# Fitting a minibinder to a TetR-family regulator

The binder covers a largely helical surface on a TetR-family regulatory protein from Actinomycetes, where a hydrophobic patch lies beside an arginine-rich stretch. It is a minibinder of 63 residues in three helices. Every structure and outcome here is computed, with nothing measured in a lab.

Target sequence: MTETPAHPRRPRADAARNRAAILDAARDALTSSGEDPALEAIARAAGVGIGTLYRNFPTREELVAAVYASELDAVLGTVGPLLETMPADAALREFMRRYAGFIATKRGMAESVRAGALRSAAASADTRRRVNEAIGLFLAEGAQQGVLRSDAVADDVTAAMIGVFLSTAQSSDPGQVDRLLDLVVRGLRVDG

Starting binder: MNMVEFFTQEQRELREVALDLISETRADGFHVVANELQEALEELERTGDDKKVMKLVRLYNFL

In silico complex, binder last:
């Protein structure tokens, strides 16, 4: 049996397109529905067969985790562009605002999933490490620019940001997150 | 009274998520949150009412 086509397909590009389409469709279904969306509906919205969906995401838990990972990747992908377009203290503050948006999206998606799927998305030591690394990049560049203190520990700053999101989770004050993030960043700026 | 032997599969999964989140929030030093989650989980275990623990898990599940 011969399996040598004249022009090899680009299987990595096809797989990436299918994966992206599935993740977009899943995000939309999970954020627009109050109920657990059917995988067949997600596959249809993505323009793929159900078999293709299962090959990419063997379980619903893996699909939800991948959507969360994709959303986190988008926020973390802003580090470079932010540092290229503004001073590092302002860039860090804008990153925190975008991370707050990611938290809000994650909470909105959580309303649409079963508890088992939340478990797959919840426990990721890798997420904390990646956020620490991103925070560290802002701190290092800010120290180099002379706009952020050079003695700040990235893990402390991450913990402070997380603390803001935890303490405001049930707040009815729409400005509180921003005011608390402003205080955190103000504490990191070089005293003038 | 303990309702754990009567839990649905979803309630058993919810209990596991809550226990993981309690462990993570304590490890990170967020003891007020961890205690709130612990109290909600104990209510589920005592009464079978999962509304509060589900709400809190959904709210805090971003670590």
């Amino acid at each position: 049996m011969t399996e040598t086509p004249a022009h090899p397909r680009r299987p990595r590009a096809d797989a990436a397109r299918n994966r992206a389409a599935i993740l977009d469709a899943a995000r939309d279904a999970l954020t627009s529905s109050g109920e657990d969306p059917a995988l067949e509906a997600i596959a249809r919205a993505a323009g793929v067969g159900i078999g293709t969906l299962y090959r990419n995401f063997p379980t619903r838990e893996e699909l939800v985790a991948a959507v969360y990972a994709s959303e986190l990747d988008a926020v973390l992908g802003t580090v470079g562009p932010l540092l290229e377009t503004m001073p590092a203290d302002a860039a860090l503050r804008e990153f925190m605002r975008r991370y707050a948006g990611f938290i809000a999206t994650k909470r909105g998606m959580a309303e649409s999933v079963r508890a088992g799927a939340l478990r797959s998305a919840a426990a990721s030591a890798d997420t904390r490490r990646r956020v620490n690394e991103a925070i560290g990049l802002f701190l290092a560049e800010g120290a180099q620019q002379g706009v952020l203190r050079s003695d700040a520990v990235a893990d402390d700053v991450t913990a402070a940001m997380i603390g803001v999101f935890l303490s405001t989770a049930q707040s009815s004050d729409p400005g509180q997150v921003d005011r608390l993030l402003d205080l955190v960043v103000r504490g990191l700026r070089v005293d003038g | 009274m303990n309702m754990v032997e009567f839990f649905t599969q979803e309630q058993r999964e919810l209990r596991e998520v809550a226990l993981d989140l309690i462990s993570e929030t304590r490890a990170d030093g967020f003891h007020v949150v961890a205690n709130e989650l612990q109290e909600a989980l104990e209510e589920l275990e005592r009464t079978g009412d999962d509304k509060k623990v589900m709400k809190l898990v959904r709210l805090y599940n971003f670590l």

At the outset, acidic residues on the binder's first helix pair with the target's Arg119 and Arg128. The binder's Phe30 and its C-terminal residues cover the hydrophobic patch around the target's Ile162 and Leu166. Each candidate is made from, and compared with, the best design so far, called the parent.

## 1. E10F and F30M

Does the E10F and F30M candidate retain, exceed or fall short of the parent's predicted binding? It falls short.

In the parent, Glu10 on the first helix only grazes the target's Arg114 and Ala115, while Phe30, in a loop, rests on the target's Ala159, Ile162, Gly163 and Leu166. Flexible methionine may cover that patch less well than a flat ring. However, the candidate has no reliable pose, and the two effects cannot be separated.

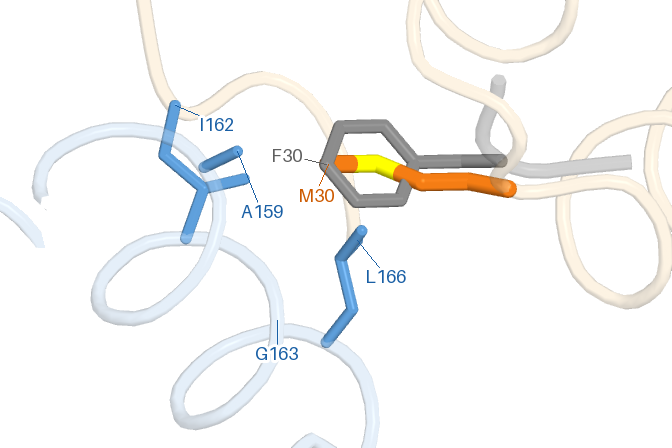
F30M beside the target's Ala159, Ile162, Gly163 and Leu166, with the old side chain gray, the new one orange and target residues blue. Here and below, any dashes link polar atoms that lie close in one sampled model; only those that persist from model to model count as bonds in the text.

## 2. E24K

Is E24K a good idea or a bad idea for binding? Neither, really: predicted binding holds steady.

Glu24, on the first helix, brushes the target's Ala122, and lysine just as lightly brushes its Ser124. Elsewhere, the binder's Asn61 and Leu63 lose contacts at no evident cost. Tolerance of a charge reversal suggests that position 24 lies at the margin of the interface.

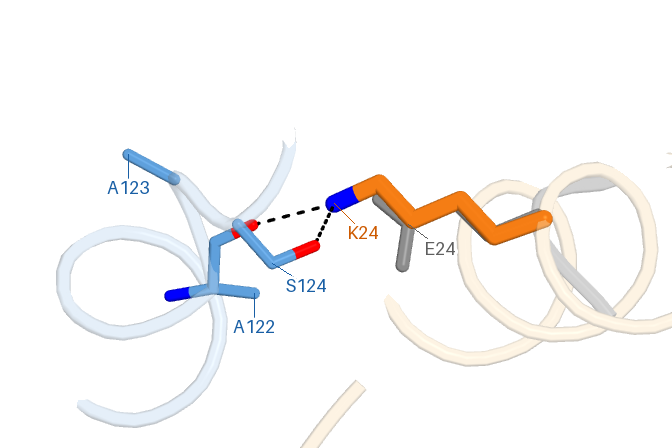
E24K near the target's Ala122, Ala123 and Ser124.

## 3. E16S and L63T

Do E16S and L63T make the binder stickier to the target? No, it is predicted to be about equally sticky.

On the first helix, Ser16 replaces glutamate's packing and salt bridge to the target's Arg119 with a hydrogen bond. At the C-terminus, leucine lies against the target's Ile162, whereas threonine hydrogen-bonds to its Lys106 and touches its Ser124. The binder's Val57 also gains contact with the target's Leu118, so new interactions may offset the lost ones.

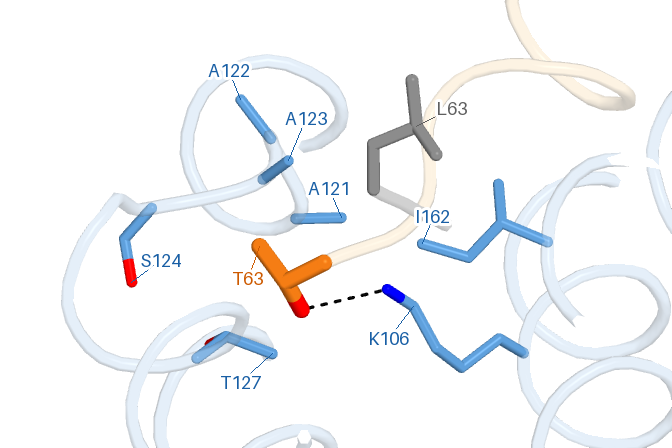
L63T with the target's Lys106, Ser124 and Ile162.

## 4. E10D and F30H

Do E10D and F30H compromise recognition of the target? No, modelled recognition is essentially unaffected.

The binder's Asp10 skims the target's Arg114 and Ala115, as glutamate does. His30, smaller and more polar than phenylalanine, keeps only the contact with the target's Leu166. Full coverage of the patch from this loop seems dispensable.

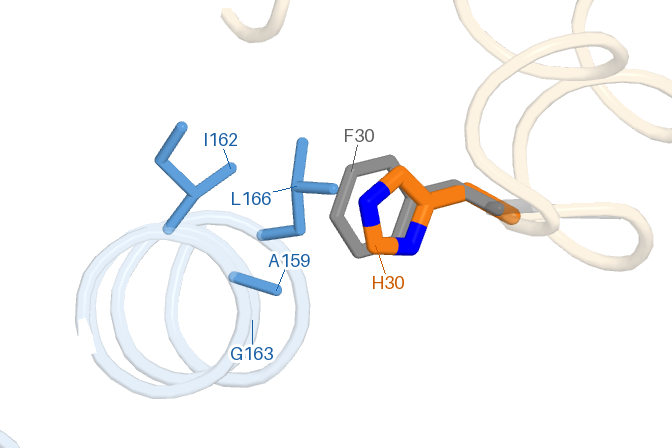
F30H facing the target's Ala159, Ile162, Gly163 and Leu166.

## 5. E24M and F30Y

Is predicted binding lower or higher after E24M and F30Y? Neither; it is essentially the same.

The binder's Met24 finds no lasting partner, and Tyr30 keeps the target's Ile162 and Leu166 while giving up Ala159 and Gly163. Nearby, the binder's Phe62 adds contacts with the target's Arg107 and Ile162. Another ring appears to serve at position 30, with no visible benefit from the hydroxyl.

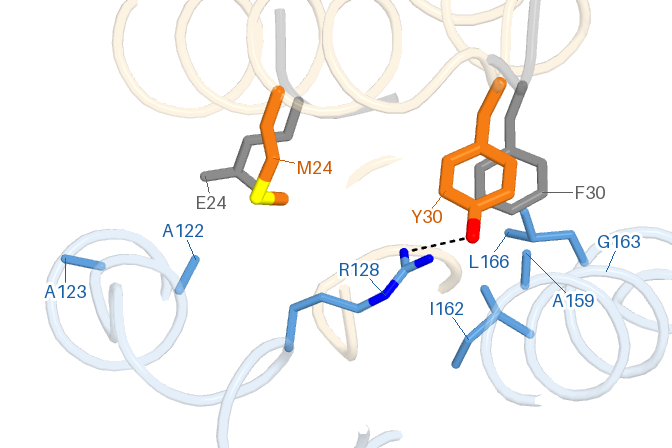
F30Y and E24M with the target's Ala122, Ile162, Gly163 and Leu166.

## 6. E10Y and E24Y

With E10Y and E24Y, does the candidate match, surpass or trail the parent's expected binding? It roughly matches it.

Both marginal glutamates become rings that reach the target. Tyr10 leans on the target's Ala115, while Tyr24 lies against its Ala123 and Ser124 and hydrogen-bonds to the Ala123 backbone. Between them, however, the binder's Leu14 and Glu16 lose packing, and Asp20 loses its salt bridge to the target's Arg119. Gains at the ends of the helix may cancel losses in its middle.

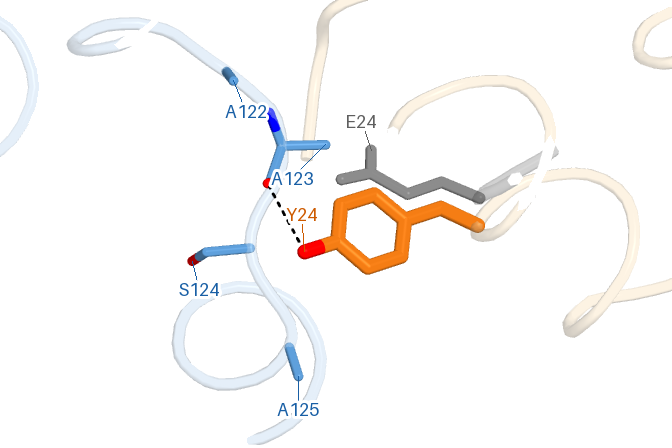
E24Y alongside the target's Ala122, Ala123, Ser124 and Ala125.

## 7. L14Y and L63A

Are L14Y and L63A a good or a bad idea for binding? Neither, as computed affinity hardly moves.

Tyr14, on the first helix, meets the target's Ala115 just as leucine does. The binder's Ala63 gives up the target's Ile162 and makes only glancing contacts, including with Lys106 and Ala122. Like candidate 3, this suggests that the terminal leucine contributes little in this parent.

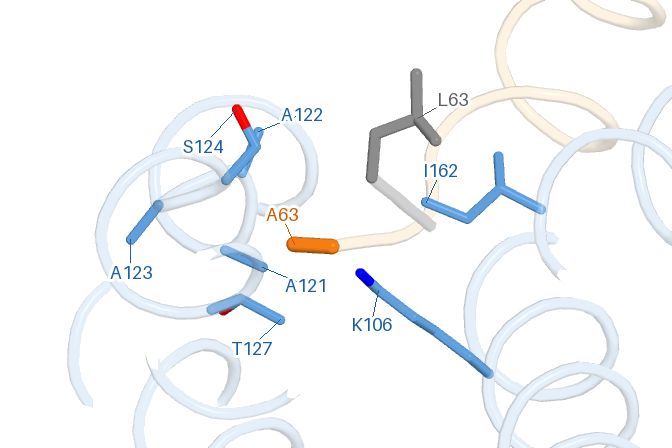
L63A among the target's Lys106, Ala122, Thr127 and Ile162.

## 8. L59E and N61R

Do L59E and N61R make the binder stickier? No, it is predicted to be far less sticky.

Both sit on the third helix. The parent's Leu59 nestles against the target's Ala169 and Gln170, with a backbone hydrogen bond to Arg107, and Asn61 hydrogen-bonds to the backbone of the target's Leu118. Glutamate could be costly to bury, and arginine could be crowded or repelled near the target's own arginines. With no dependable pose, both explanations remain conjecture.

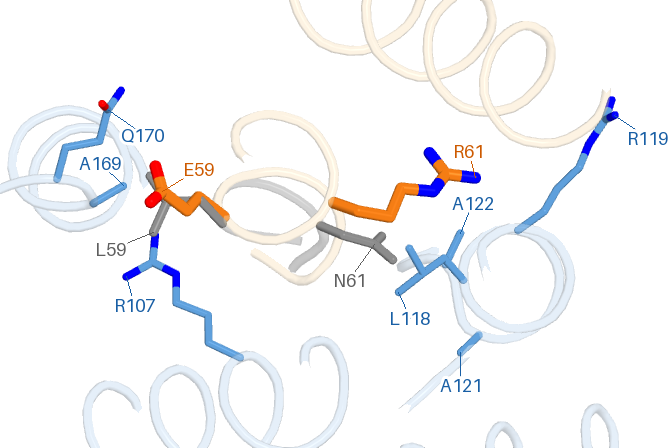
L59E and N61R near the target's Arg107, Leu118, Arg119, Ala169 and Gln170.

## 9. E16I and Y60E

Do E16I and Y60E compromise recognition? Yes, predicted recognition suffers.

Isoleucine cannot form the salt bridge that the binder's Glu16 makes with the target's Arg119. Tyr60, on the third helix, covers the target's Leu166 and Ala169 and hydrogen-bonds to its Gln170. Putting a charge on that nonpolar surface is the likelier problem, since candidate 3 tolerates losing Glu16. The pose is too uncertain to confirm this.

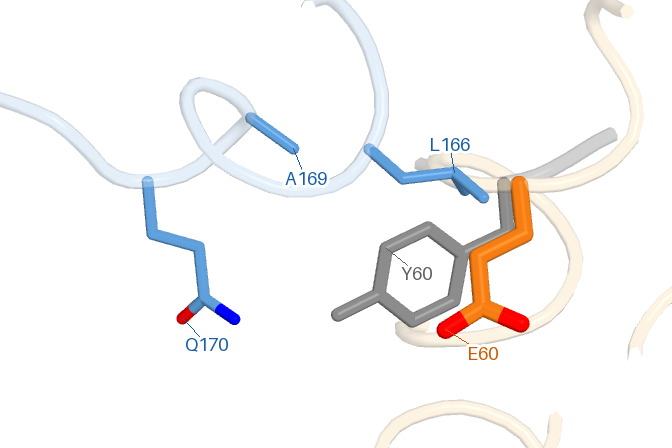
Y60E opposite the target's Leu166, Ala169 and Gln170.

## 10. E16W and L59Y

Is binding expected to be lower or higher after E16W and L59Y? Lower.

Tryptophan removes the charge pairing between the binder's position 16 and the target's Arg119. Tyrosine brings a rigid ring to the space Leu59 fills beside the target's Ala169 and Gln170. No trustworthy pose emerges, but together with candidate 8, this hints that position 59 prefers a moderate aliphatic side chain.

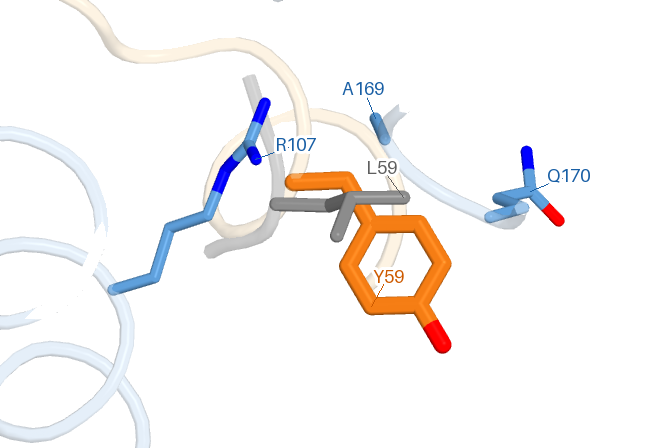
L59Y next to the target's Arg107, Ala169 and Gln170.

## 11. V17L and L63V

Does the V17L and L63V candidate retain, exceed or fall short of the parent's modelled binding? It exceeds it.

On the first helix, Val17 touches only the target's Arg119, while the longer leucine also reaches Leu118. The binder's Val63 leaves the target's Ile162 for Ala121 and Ala122, and its backbone hydrogen-bonds to Lys106. In addition, the binder's Glu10 bonds to the backbone of the target's Ala115, and Glu13 trades a backbone bond for a salt bridge to Arg119.

A better-seated first helix is a plausible cause, though neither mutation is tested alone. This candidate becomes the parent.

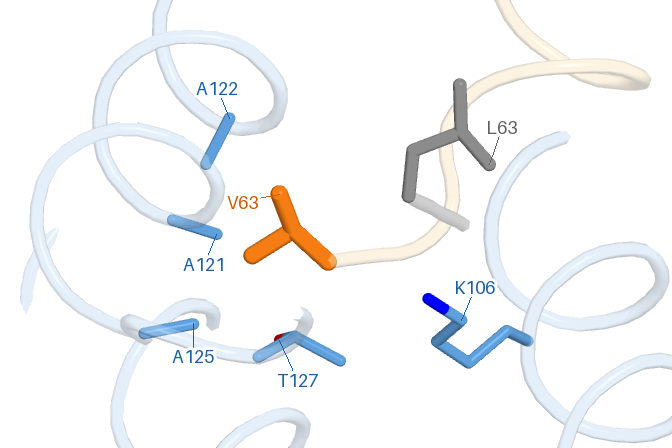
L63V near the target's Lys106, Ala121 and Ala122, with the old binder laid onto the new pose.

## 12. E13F and Y60Q

Are E13F and Y60Q a good idea or a bad idea for binding? A bad idea, going by the predicted drop in affinity.

Phe13, on the first helix, still lies on the target's Ala115 and Gly116 and touches Arg119, but it cannot form a salt bridge. The binder's Asp20 loses its bridge to that arginine too. Gln60 keeps the target's Leu166 but lacks tyrosine's Ala169 contact and Gln170 hydrogen bond. Either set of losses could account for the decline.

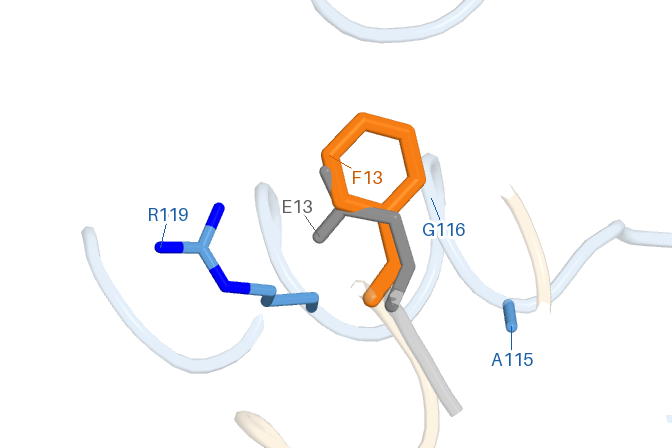
E13F against the target's Ala115, Gly116 and Arg119.

## 13. E10Y and D20E

Do E10Y and D20E make this binder stickier? No, it is modelled as much less sticky.

The binder's Tyr10 keeps contact with the target's Arg114 and Ala115 but drops the hydrogen bond to the Ala115 backbone. Glu20 preserves the salt bridge to the target's Arg119. The larger change is at the binder's Glu13, which loses its packing and its salt bridge.

Either longer side chain might unseat the first helix, though the contacts do not fully explain so large a fall. E10Y is tolerated in candidate 6, with a different parent and partner mutation.

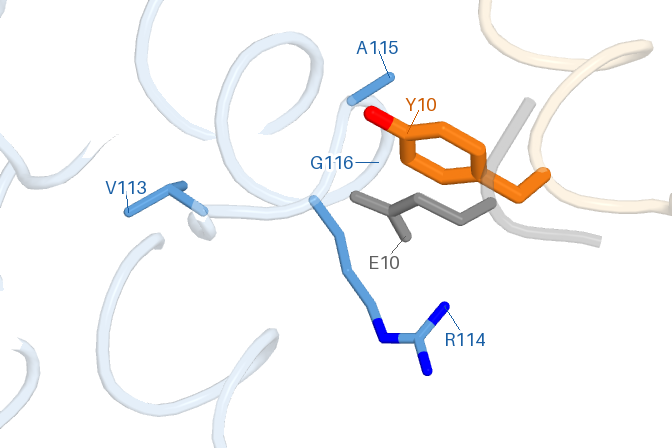
E10Y by the target's Val113, Arg114, Ala115 and Gly116.

## 14. L17D and E36H

Do L17D and E36H compromise recognition of the target? Yes, severely, according to the prediction.

Aspartate puts a short, charged side chain where the binder's Leu17 lies against the target's Leu118 and Arg119. Histidine replaces Glu36, which hydrogen-bonds from the second helix to the target's Gln170. Lost hydrophobic contact may outweigh any attraction to the arginine, but there is no credible pose to distinguish the two mutations.

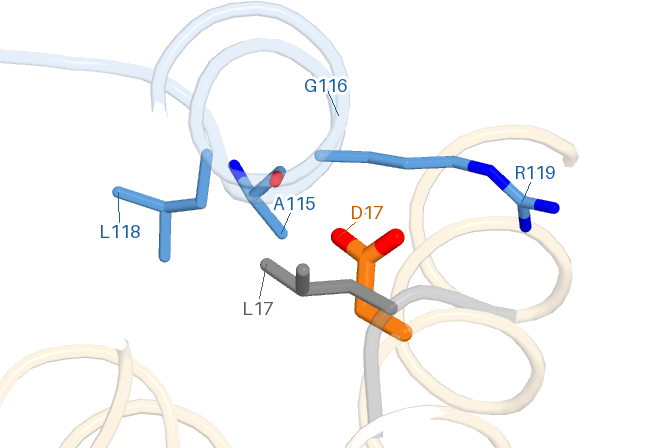
L17D with the target's Ala115, Gly116, Leu118 and Arg119.

## 15. F62A

Is predicted binding lower or higher after F62A? Higher.

In the parent, Phe62 at the end of the third helix covers the target's Ile103, Ile162, Phe165 and Leu166. Alanine instead tucks against the target's Lys106 and Arg107, keeping the backbone hydrogen bond to Lys106. The binder's Val63 gives up its own bond to that lysine and gains contact with the target's Phe165 and Leu166.

Removing the ring seems to let the neighbouring valine settle into the hydrophobic patch. This lone mutation earns the credit and is carried into the new parent.

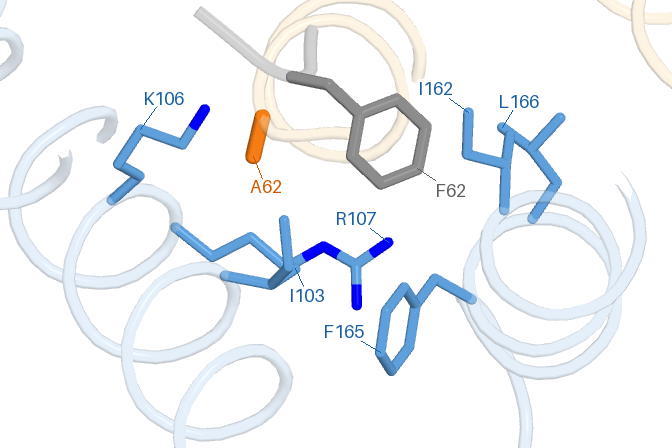
F62A amid the target's Ile103, Lys106, Arg107, Ile162, Phe165 and Leu166.

## 16. E24G and N61H

With E24G and N61H, does the candidate match, surpass or trail the parent's predicted binding? It surpasses it.

Neither glutamate nor glycine at the binder's position 24 holds a steady contact. The parent's Asn61 only skims the target's Lys106, Leu118 and Ala122, whereas histidine packs against Tyr68 and Leu118 and hydrogen-bonds to Tyr68. A compact, polar ring can do both jobs, making N61H the likelier contributor, although the pair is not separated. Both mutations are kept.

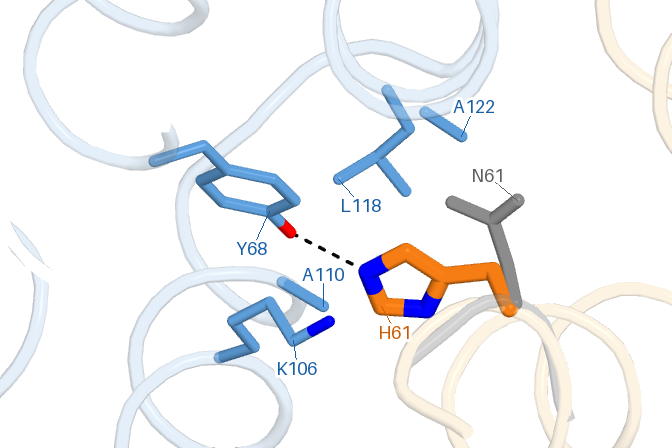
N61H with the target's Tyr68, Lys106, Leu118 and Ala122.

## What does this target want from a binder?

The best design is candidate 16, which carries V17L, E24G, N61H, F62A and L63V. It is predicted to bind far better than the starting binder, with a confidently modelled interface.

Final binder: MNMVEFFTQEQRELRELALDLISGTRADGFHVVANELQEALEELERTGDDKKVMKLVRLYHAV

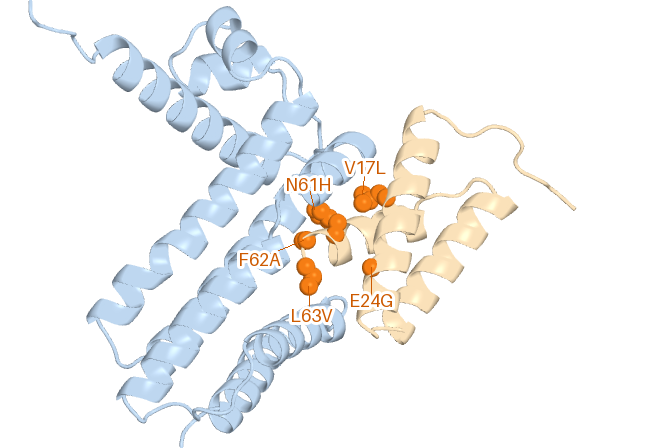
The final complex, with the target pale blue, the binder pale orange and side chains that differ from the start as orange spheres.

The predictions favor a closely fitted C-terminal segment. Binder position 59 suits leucine, and position 60 suits a tyrosine that covers the target's Leu166 and Ala169 while bonding to Gln170. A polar ring at 61 reaches the target's Tyr68. A small residue at 62 leaves room for valine at 63 to meet the target's Ile103, Ile162, Phe165 and Leu166.

On the first helix, they favor leucine at 17 against the target's Leu118, glutamates at 10 and 13 beside its Ala115, and aspartates at 20 and 28 paired with its Arg119 and Arg128. The binder's Glu36 keeps a hydrogen bond to the target's Gln170. Position 30 accepts several rings, and position 24 is broadly tolerant.

Combinations that put acids at binder positions 17, 59 or 60, replace Leu59 or Tyr60, or dislodge Glu13 are predicted to bind worse, though each warning rests on paired mutations. Bulk is no guarantee either: at position 62, the predictions prefer alanine to a phenylalanine that appears well packed.